# A minibinder at the surface of NusG

A tryptophan stood out on this face of the antitermination protein NusG from Bacteroidaceae, its broad ring rising from a β-strand among other aromatic side chains. A 73-residue minibinder was modelled against that surface.

Target sequence: MTFQYIIHHLDKPHSWFIVLTNPHTELNTKKKLEQQGFITYVPLVSVRRCWEGCIKEIHIPAIARCVFVYATDENVLRMQKEYTILNPQAVAALYQDQ

Starting binder: GEEIDEVTLIVKPSEKPFLASILRELGKENFLSMFMAVYERVAKSYGDPKEYIRRKRKEQRERFLKVLEEVLQ

The predicted pose of the binder on its target:
Amino acid sequence: MTFQYIIHHLDKPHSWFIVLTNPHTELNTKKKLEQQGFITYVPLVSVRRCWEGCIKEIHIPAIARCVFVYATDENVLRMQKEYTILNPQAVAALYQDQ
Amino acid sequence: GEEIDEVTLIVKPSEKPFLASILRELGKENFLSMFMAVYERVAKSYGDPKEYIRRKRKEQRERFLKVLEEVLQ
């Protein structure tokens, strides 16, 4: 079932919210939310360092403590019992350089 | 030679629709603003000078923006 198909057949408006996690638990939280039936996204970066001919690569979350979740407002009200839920536009405003 | 840290956004094909949906709601510039802080975290773990960090952020911003534009296509 593709994401485009799911969006087209939703009964209620969904939007993207941010679940604020403890440090280094982003992927665990993503898995937990997916087990509850949510569509989630954790942006990842590859960090490669070349040192004396050796290449070392790691994958880390691009945005610390952040799991995007696709949810209704009602979902968010229930989730707030366990999670800190943030509005993505408000979070982005905190990072902007002027 | 100088050591090179490369930071690359990973866009798995299965996750591209999620990212595209986020970008349509939030906008490329807003998403990118949250994203660029990762470069400072990586550079600080290696003790890089502040000017090096500032230059790397500037150089990488346009590259990441291009990737986001391709995701939205």

Every structure and binding outcome here came from prediction, and none from measurement.

At the start, the binder's strand paired with target residues L44 to R48. Its first helix covered the tryptophan, W16, along with target F3, Y41 and F68, while its second helix crossed target A62, I63 and Y95. Each mutant was made from the best design so far, the incumbent, and compared with it.

## 1. D5E/F35W

For D5E/F35W, the predicted binding verdict was neutral. On the binder's strand, D5 had formed a salt bridge with target R49, whereas E5 only grazed R48 and R49. In the second helix, the larger W35 kept the contact with target A62 and added V45. The extra packing brought no net advantage, and the starting design stayed.

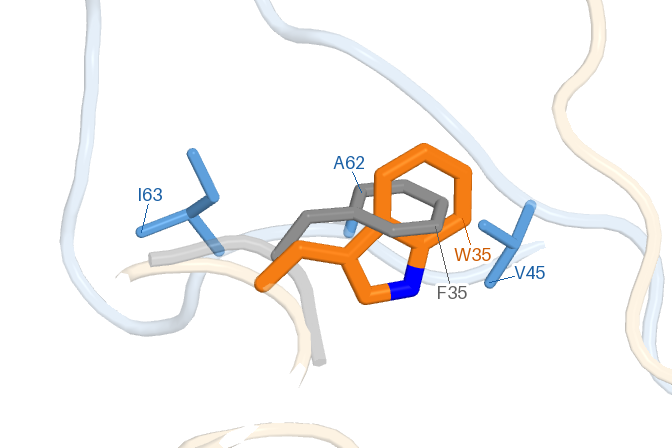
F35W beside target V45, A62 and I63, with the old side chain gray, the new one orange and target residues blue. Only one of the repeated predictions is pictured each time, with dashes for its possible hydrogen bonds; the description keeps to bonds found in a majority of the models.

## 2. F18H/F31N/R57E

Following F18H/F31N/R57E, predicted binding was greatly reduced. In the first helix, H18 kept target W16, I39 and Y41 but lost F3. In the second, N31 gave up the phenylalanine's hold on target P43 and F68, and in the third, charge reversal removed a salt bridge to target D97. The pose shifted as well. Polar groups probably suited the hydrophobic surface poorly, though no single swap could be blamed. All were discarded.

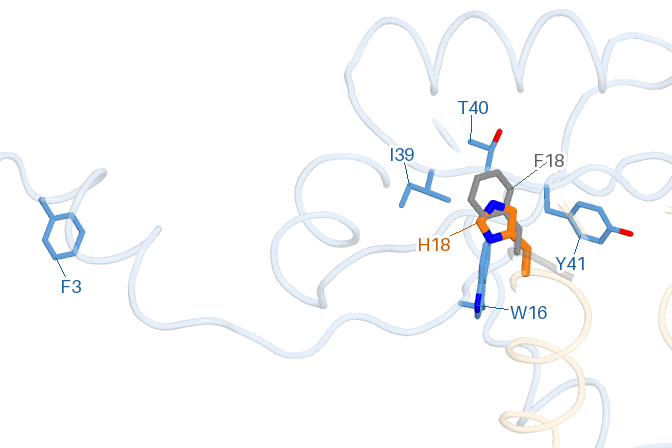
F18H with target F3, W16, I39, T40 and Y41.

## 3. D5E

The computed effect of D5E alone on binding was favorable. In place of the salt bridge to target R49, E5 made a backbone hydrogen bond with R48 and rested against C50. The longer side chain may have let the strands pair more comfortably, and the result suggested that W35 had offset this benefit in the first mutant. D5E became the incumbent.

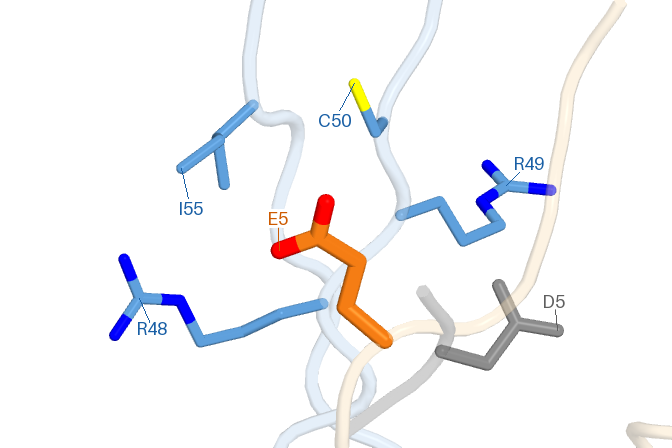
D5E with target R48, R49, C50 and I55.

## 4. L19P

The predicted binding outlook for L19P was strongly negative. L19, in the first helix, had leaned on target Y41, but the mutant could not be placed reliably on the target. Proline lacks the amide hydrogen needed for helical hydrogen bonding, so it plausibly distorted the helix covering the aromatic patch. Leucine was retained.

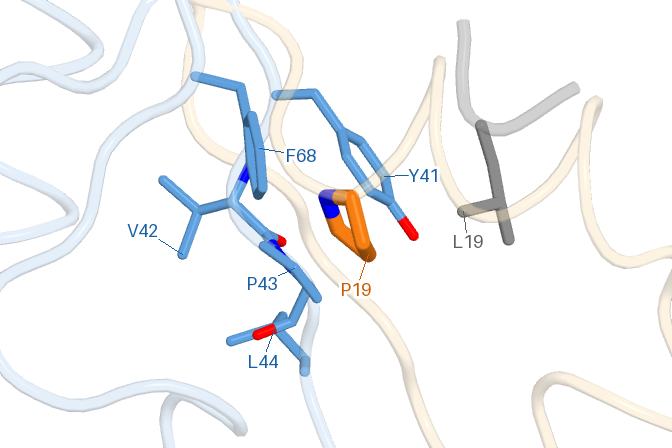
L19P laid onto the earlier design's pose, near target Y41, P43, L44 and F68.

## 5. S21T/I22Y/F31L

For S21T/I22Y/F31L, the computed binding verdict was strongly unfavorable. In the incumbent's first helix, S21 had hydrogen-bonded to target W16, and I22 had fitted among W16, Y41 and F68. Binder F31 had met the same F68 from the second helix. The mutant yielded no trustworthy pose. Crowding by tyrosine, branching at threonine or loss of the phenyl ring could each have upset this cluster, and none of the swaps was kept.

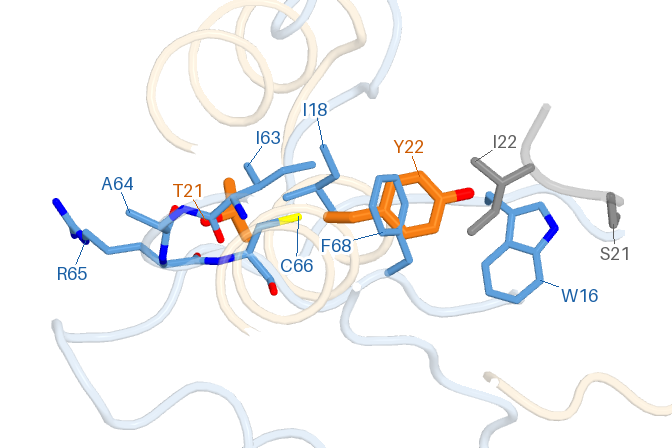
I22Y and S21T laid onto the earlier design's pose, near target residues including W16, I18, I63 and F68.

## 6. M34L

Following M34L, modelled binding was reduced, and methionine stayed. Both side chains reached from the second helix to target I63, V91, A92 and Y95, so their partners did not explain the decline. Binder R41 lost its contacts with target P61 and A64, while other contacts appeared elsewhere. Leucine may simply have matched the shape of the surface less well.

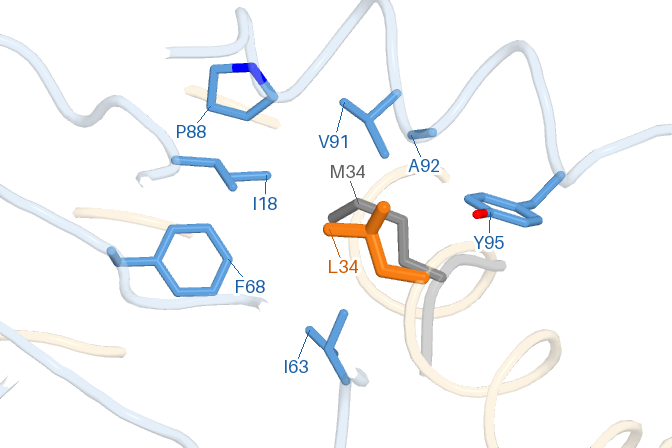
M34L among target residues including I63, V91, A92 and Y95.

## 7. E5F/M34Y

E5F/M34Y had essentially no effect on predicted binding. F5 lay against target R49, giving up the glutamate's contacts with R48 and C50, while Y34 kept the methionine's partners. Binder R41 again let go of the target, making that loss a doubtful explanation for M34L. Position 34 apparently had room for a ring, although the swaps could have compensated for each other. The incumbent stood.

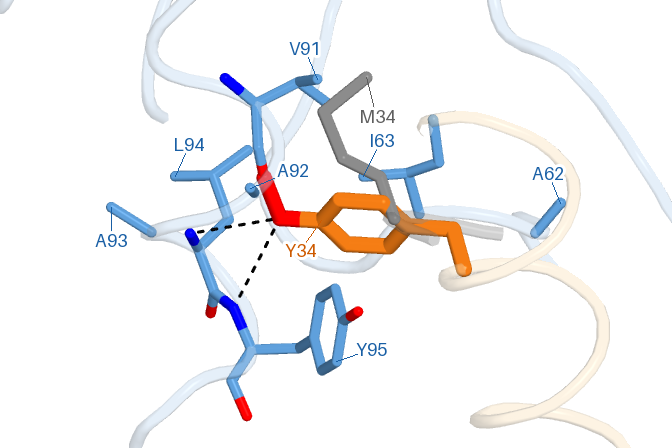
M34Y among target residues including I63, V91, A92 and Y95.

## 8. E25Q/V38T

The computed binding outlook for E25Q/V38T was positive. In the first helix, Q25 preserved the packing and the hydrogen bond to the backbone of target W16, but lost S15. In the second, V38 had touched target V45 and A62, whereas T38 touched A62 and I63 and hydrogen-bonded to the backbone of A64. Threonine offers a hydroxyl at nearly the size of valine, which plausibly suited this exposed loop backbone. Both swaps were carried forward.

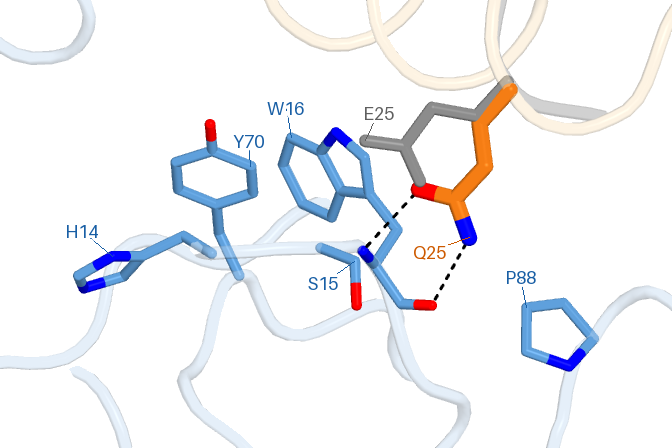
E25Q with target H14, S15, W16, Y70 and P88.

## 9. E2G/I4V/T8R

For E2G/I4V/T8R, the predicted binding verdict was favorable. Near the binder's N-terminus, E2 had only brushed target C50, but G2 formed hydrogen bonds through its backbone to R49 and C50, perhaps helped by glycine's flexibility. Position 4 traded a backbone bond with target C50 for packing against V47. R8 kept the backbone pairing with target S46 and added a further hydrogen bond to it. Although binder E3 lost its salt bridge to target R49, the strand seemed better seated overall. The swaps entered the incumbent together, their shares unresolved.

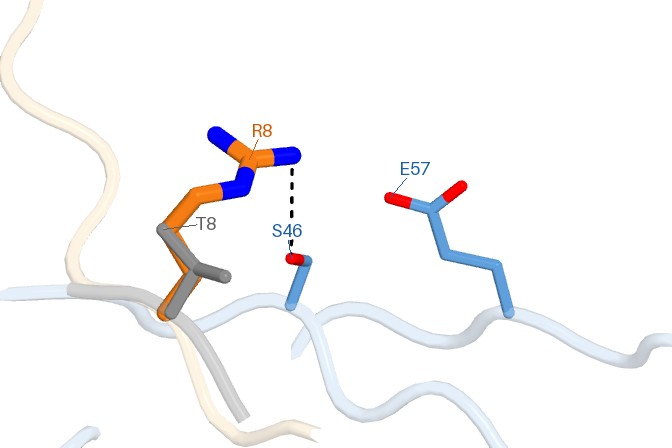
T8R with target S46 and E57.

## 10. F35L

Following F35L, predicted binding was enhanced. In the incumbent's second helix, F35 had rested on target V45, yet L35 scarcely reached A62. Binder N30 regained a hydrogen bond to target Q96, while binder G2 lost its bond to target R49. Direct contacts did not explain the gain. A smaller side chain may have let the helix settle, consistent with the apparent cost of tryptophan here. L35 was adopted.

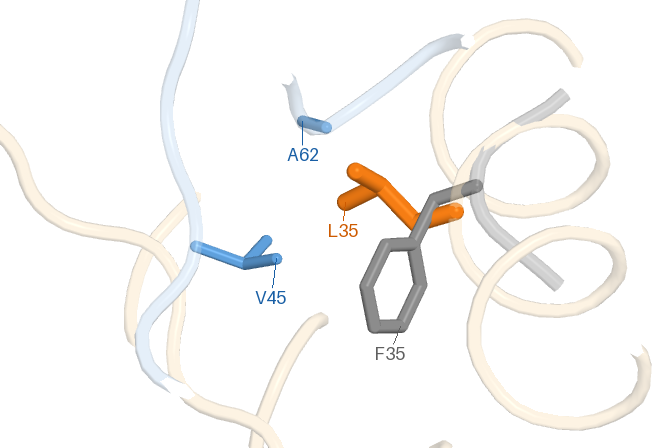
F35L with target V45 and A62.

## 11. Q25E/K28E

The computed effect of Q25E/K28E on binding was negligible. E25 held target W16 and Q89 as glutamine had, and recovered S15. Position 28, in the second helix, made no lasting target contact with either charge. Acid and amide thus seemed interchangeable at position 25, hinting that T38 had mattered more in the eighth mutant. The incumbent was unchanged.

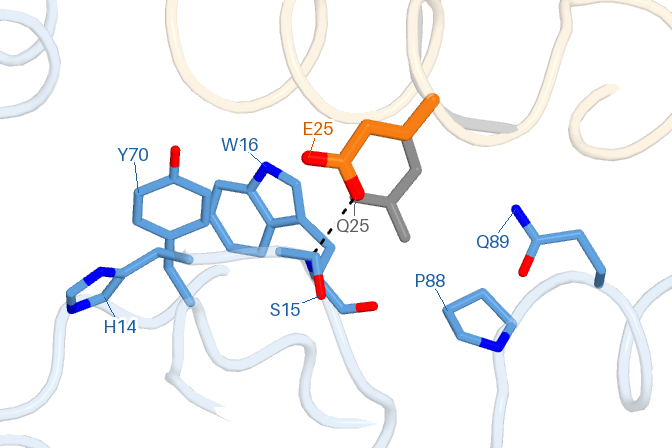
Q25E with target residues including S15, W16 and Q89.

## 12. V4M

The modelled binding outlook for V4M was neutral. Valine had sat against target V47, while methionine only skimmed R48, R49 and C50, and binder E5 lost its backbone bond to target R48. This end of the strand appeared to tolerate more than one arrangement. V4 remained.

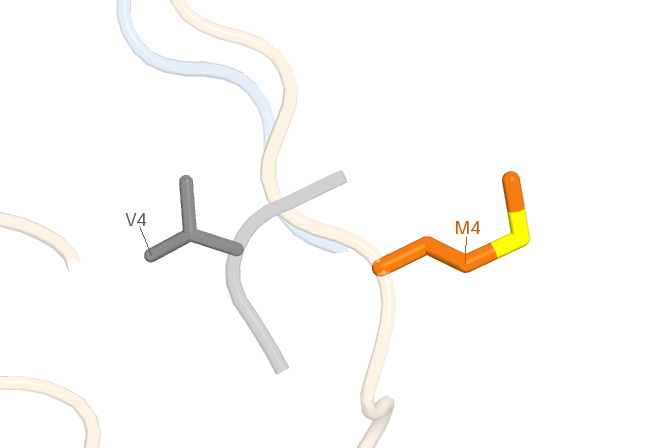
V4M with the old binder laid onto the new pose and no target residue near enough to draw.

## 13. R8V

For R8V, the predicted binding verdict was neutral. In the incumbent, R8 formed a salt bridge with target E57. Valine lost it but preserved the backbone pairing with S46. Exposed salt bridges often contribute little because water competes for both charges, and valine is well suited to strands. R8 stayed.

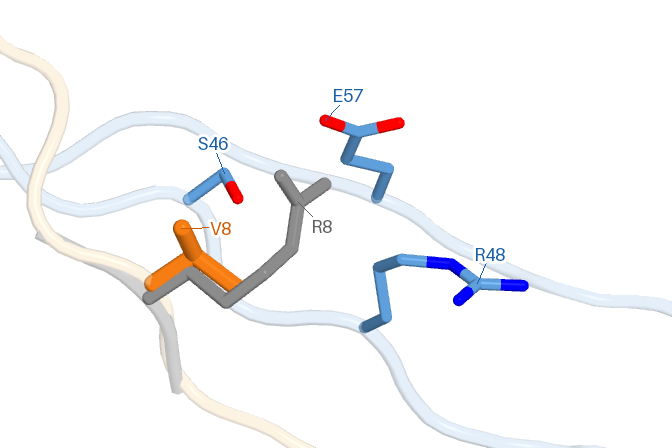
R8V with target S46, R48 and E57.

## 14. I10K

Following I10K, computed binding was essentially unaltered. In the loop after the binder's strand, lysine kept the backbone bond to target L44 and the packing against V45 and S46, but no longer packed against L44 or H59. Its methylene chain probably stood in for part of the isoleucine. The swap was not taken up.

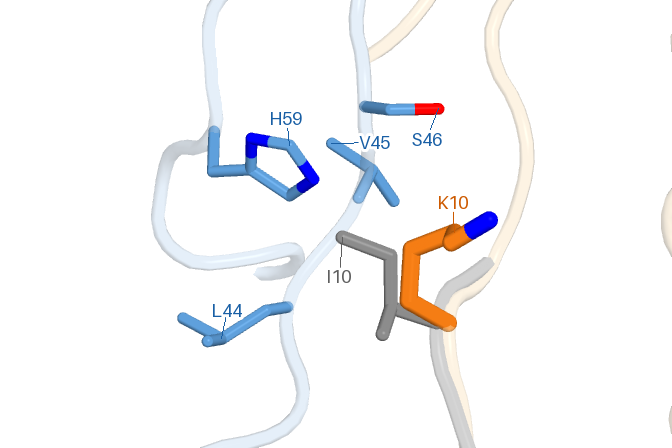
I10K with target L44, V45, S46 and H59.

## 15. E3L

E3L had no appreciable effect on predicted binding. Both residues joined the binder's strand to target C50 through a backbone hydrogen bond, which presumably explained the indifference to side-chain charge. E3 was retained.

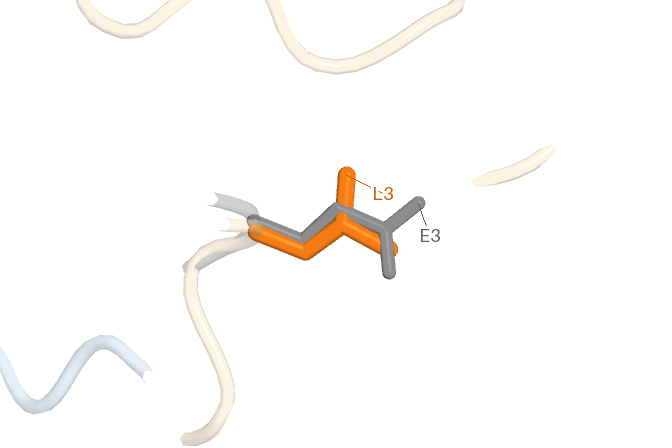
E3L, with no target residue near enough to draw.

## 16. R8T/D48M

The predicted binding outlook for R8T/D48M was neutral. Like valine before it, T8 kept the backbone bond to target S46 and lost the salt bridge to E57. Binder position 48, in a loop, had no stable target partner before or after. The result reinforced the inference that arginine was dispensable at position 8, and the incumbent stood.

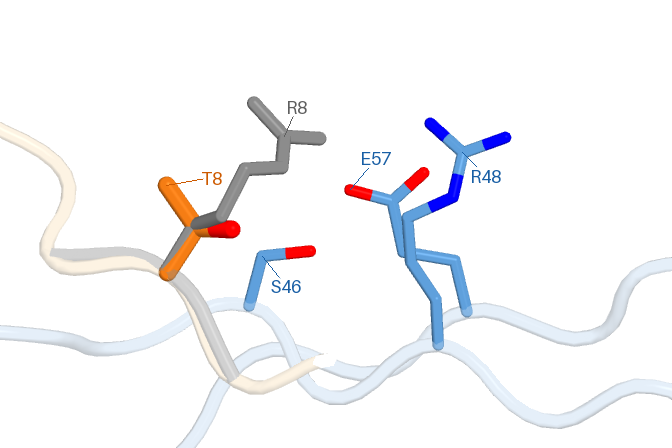
R8T with target S46, R48 and E57.

## What the target favored

The best design was the tenth mutant, which carried E2G/I4V/D5E/T8R/E25Q/F35L/V38T and was predicted to bind far better than the start.

Final binder: GGEVEEVRLIVKPSEKPFLASILRQLGKENFLSMLMATYERVAKSYGDPKEYIRRKRKEQRERFLKVLEEVLQ

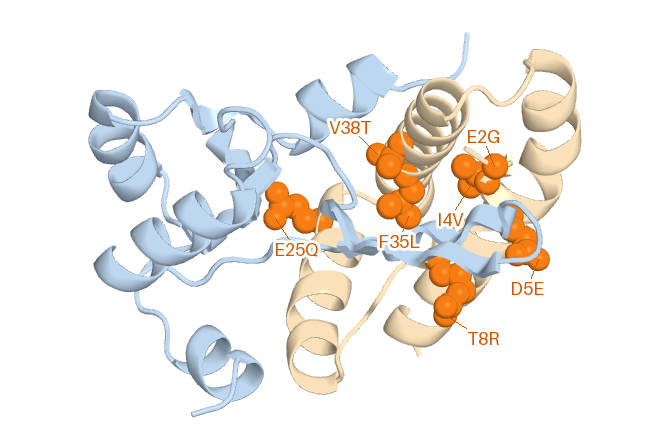
The final complex, with the target pale blue, the binder pale orange and the side chains that differ from the start as orange spheres.

The predictions favored a binder strand paired with the backbone of target L44, S46, R48 and C50. Side chains along it were fairly free to vary, notably at binder positions 3, 4, 8 and 10, although glutamate outranked aspartate at position 5.

Around target W16, Y41 and F68, they favored an intact helix bearing hydrophobic F18, L19 and I22, supported by F31 from the second helix. A small S21 and either glutamine or glutamate at binder position 25 supplied hydrogen bonds to the tryptophan residue. Every large predicted loss involved this cluster, though only L19P was tested alone. Proline at 19 was the clearest thing to avoid, followed by combinations that made 18 and 31 polar or enlarged 21 and 22 while shrinking 31.

Along the binder's second helix, the predictions preferred methionine to leucine at 34 and leucine to an aromatic ring at 35. They probably also favored threonine at 38, where a small hydroxyl-bearing side chain could reach the backbone of the target's loop.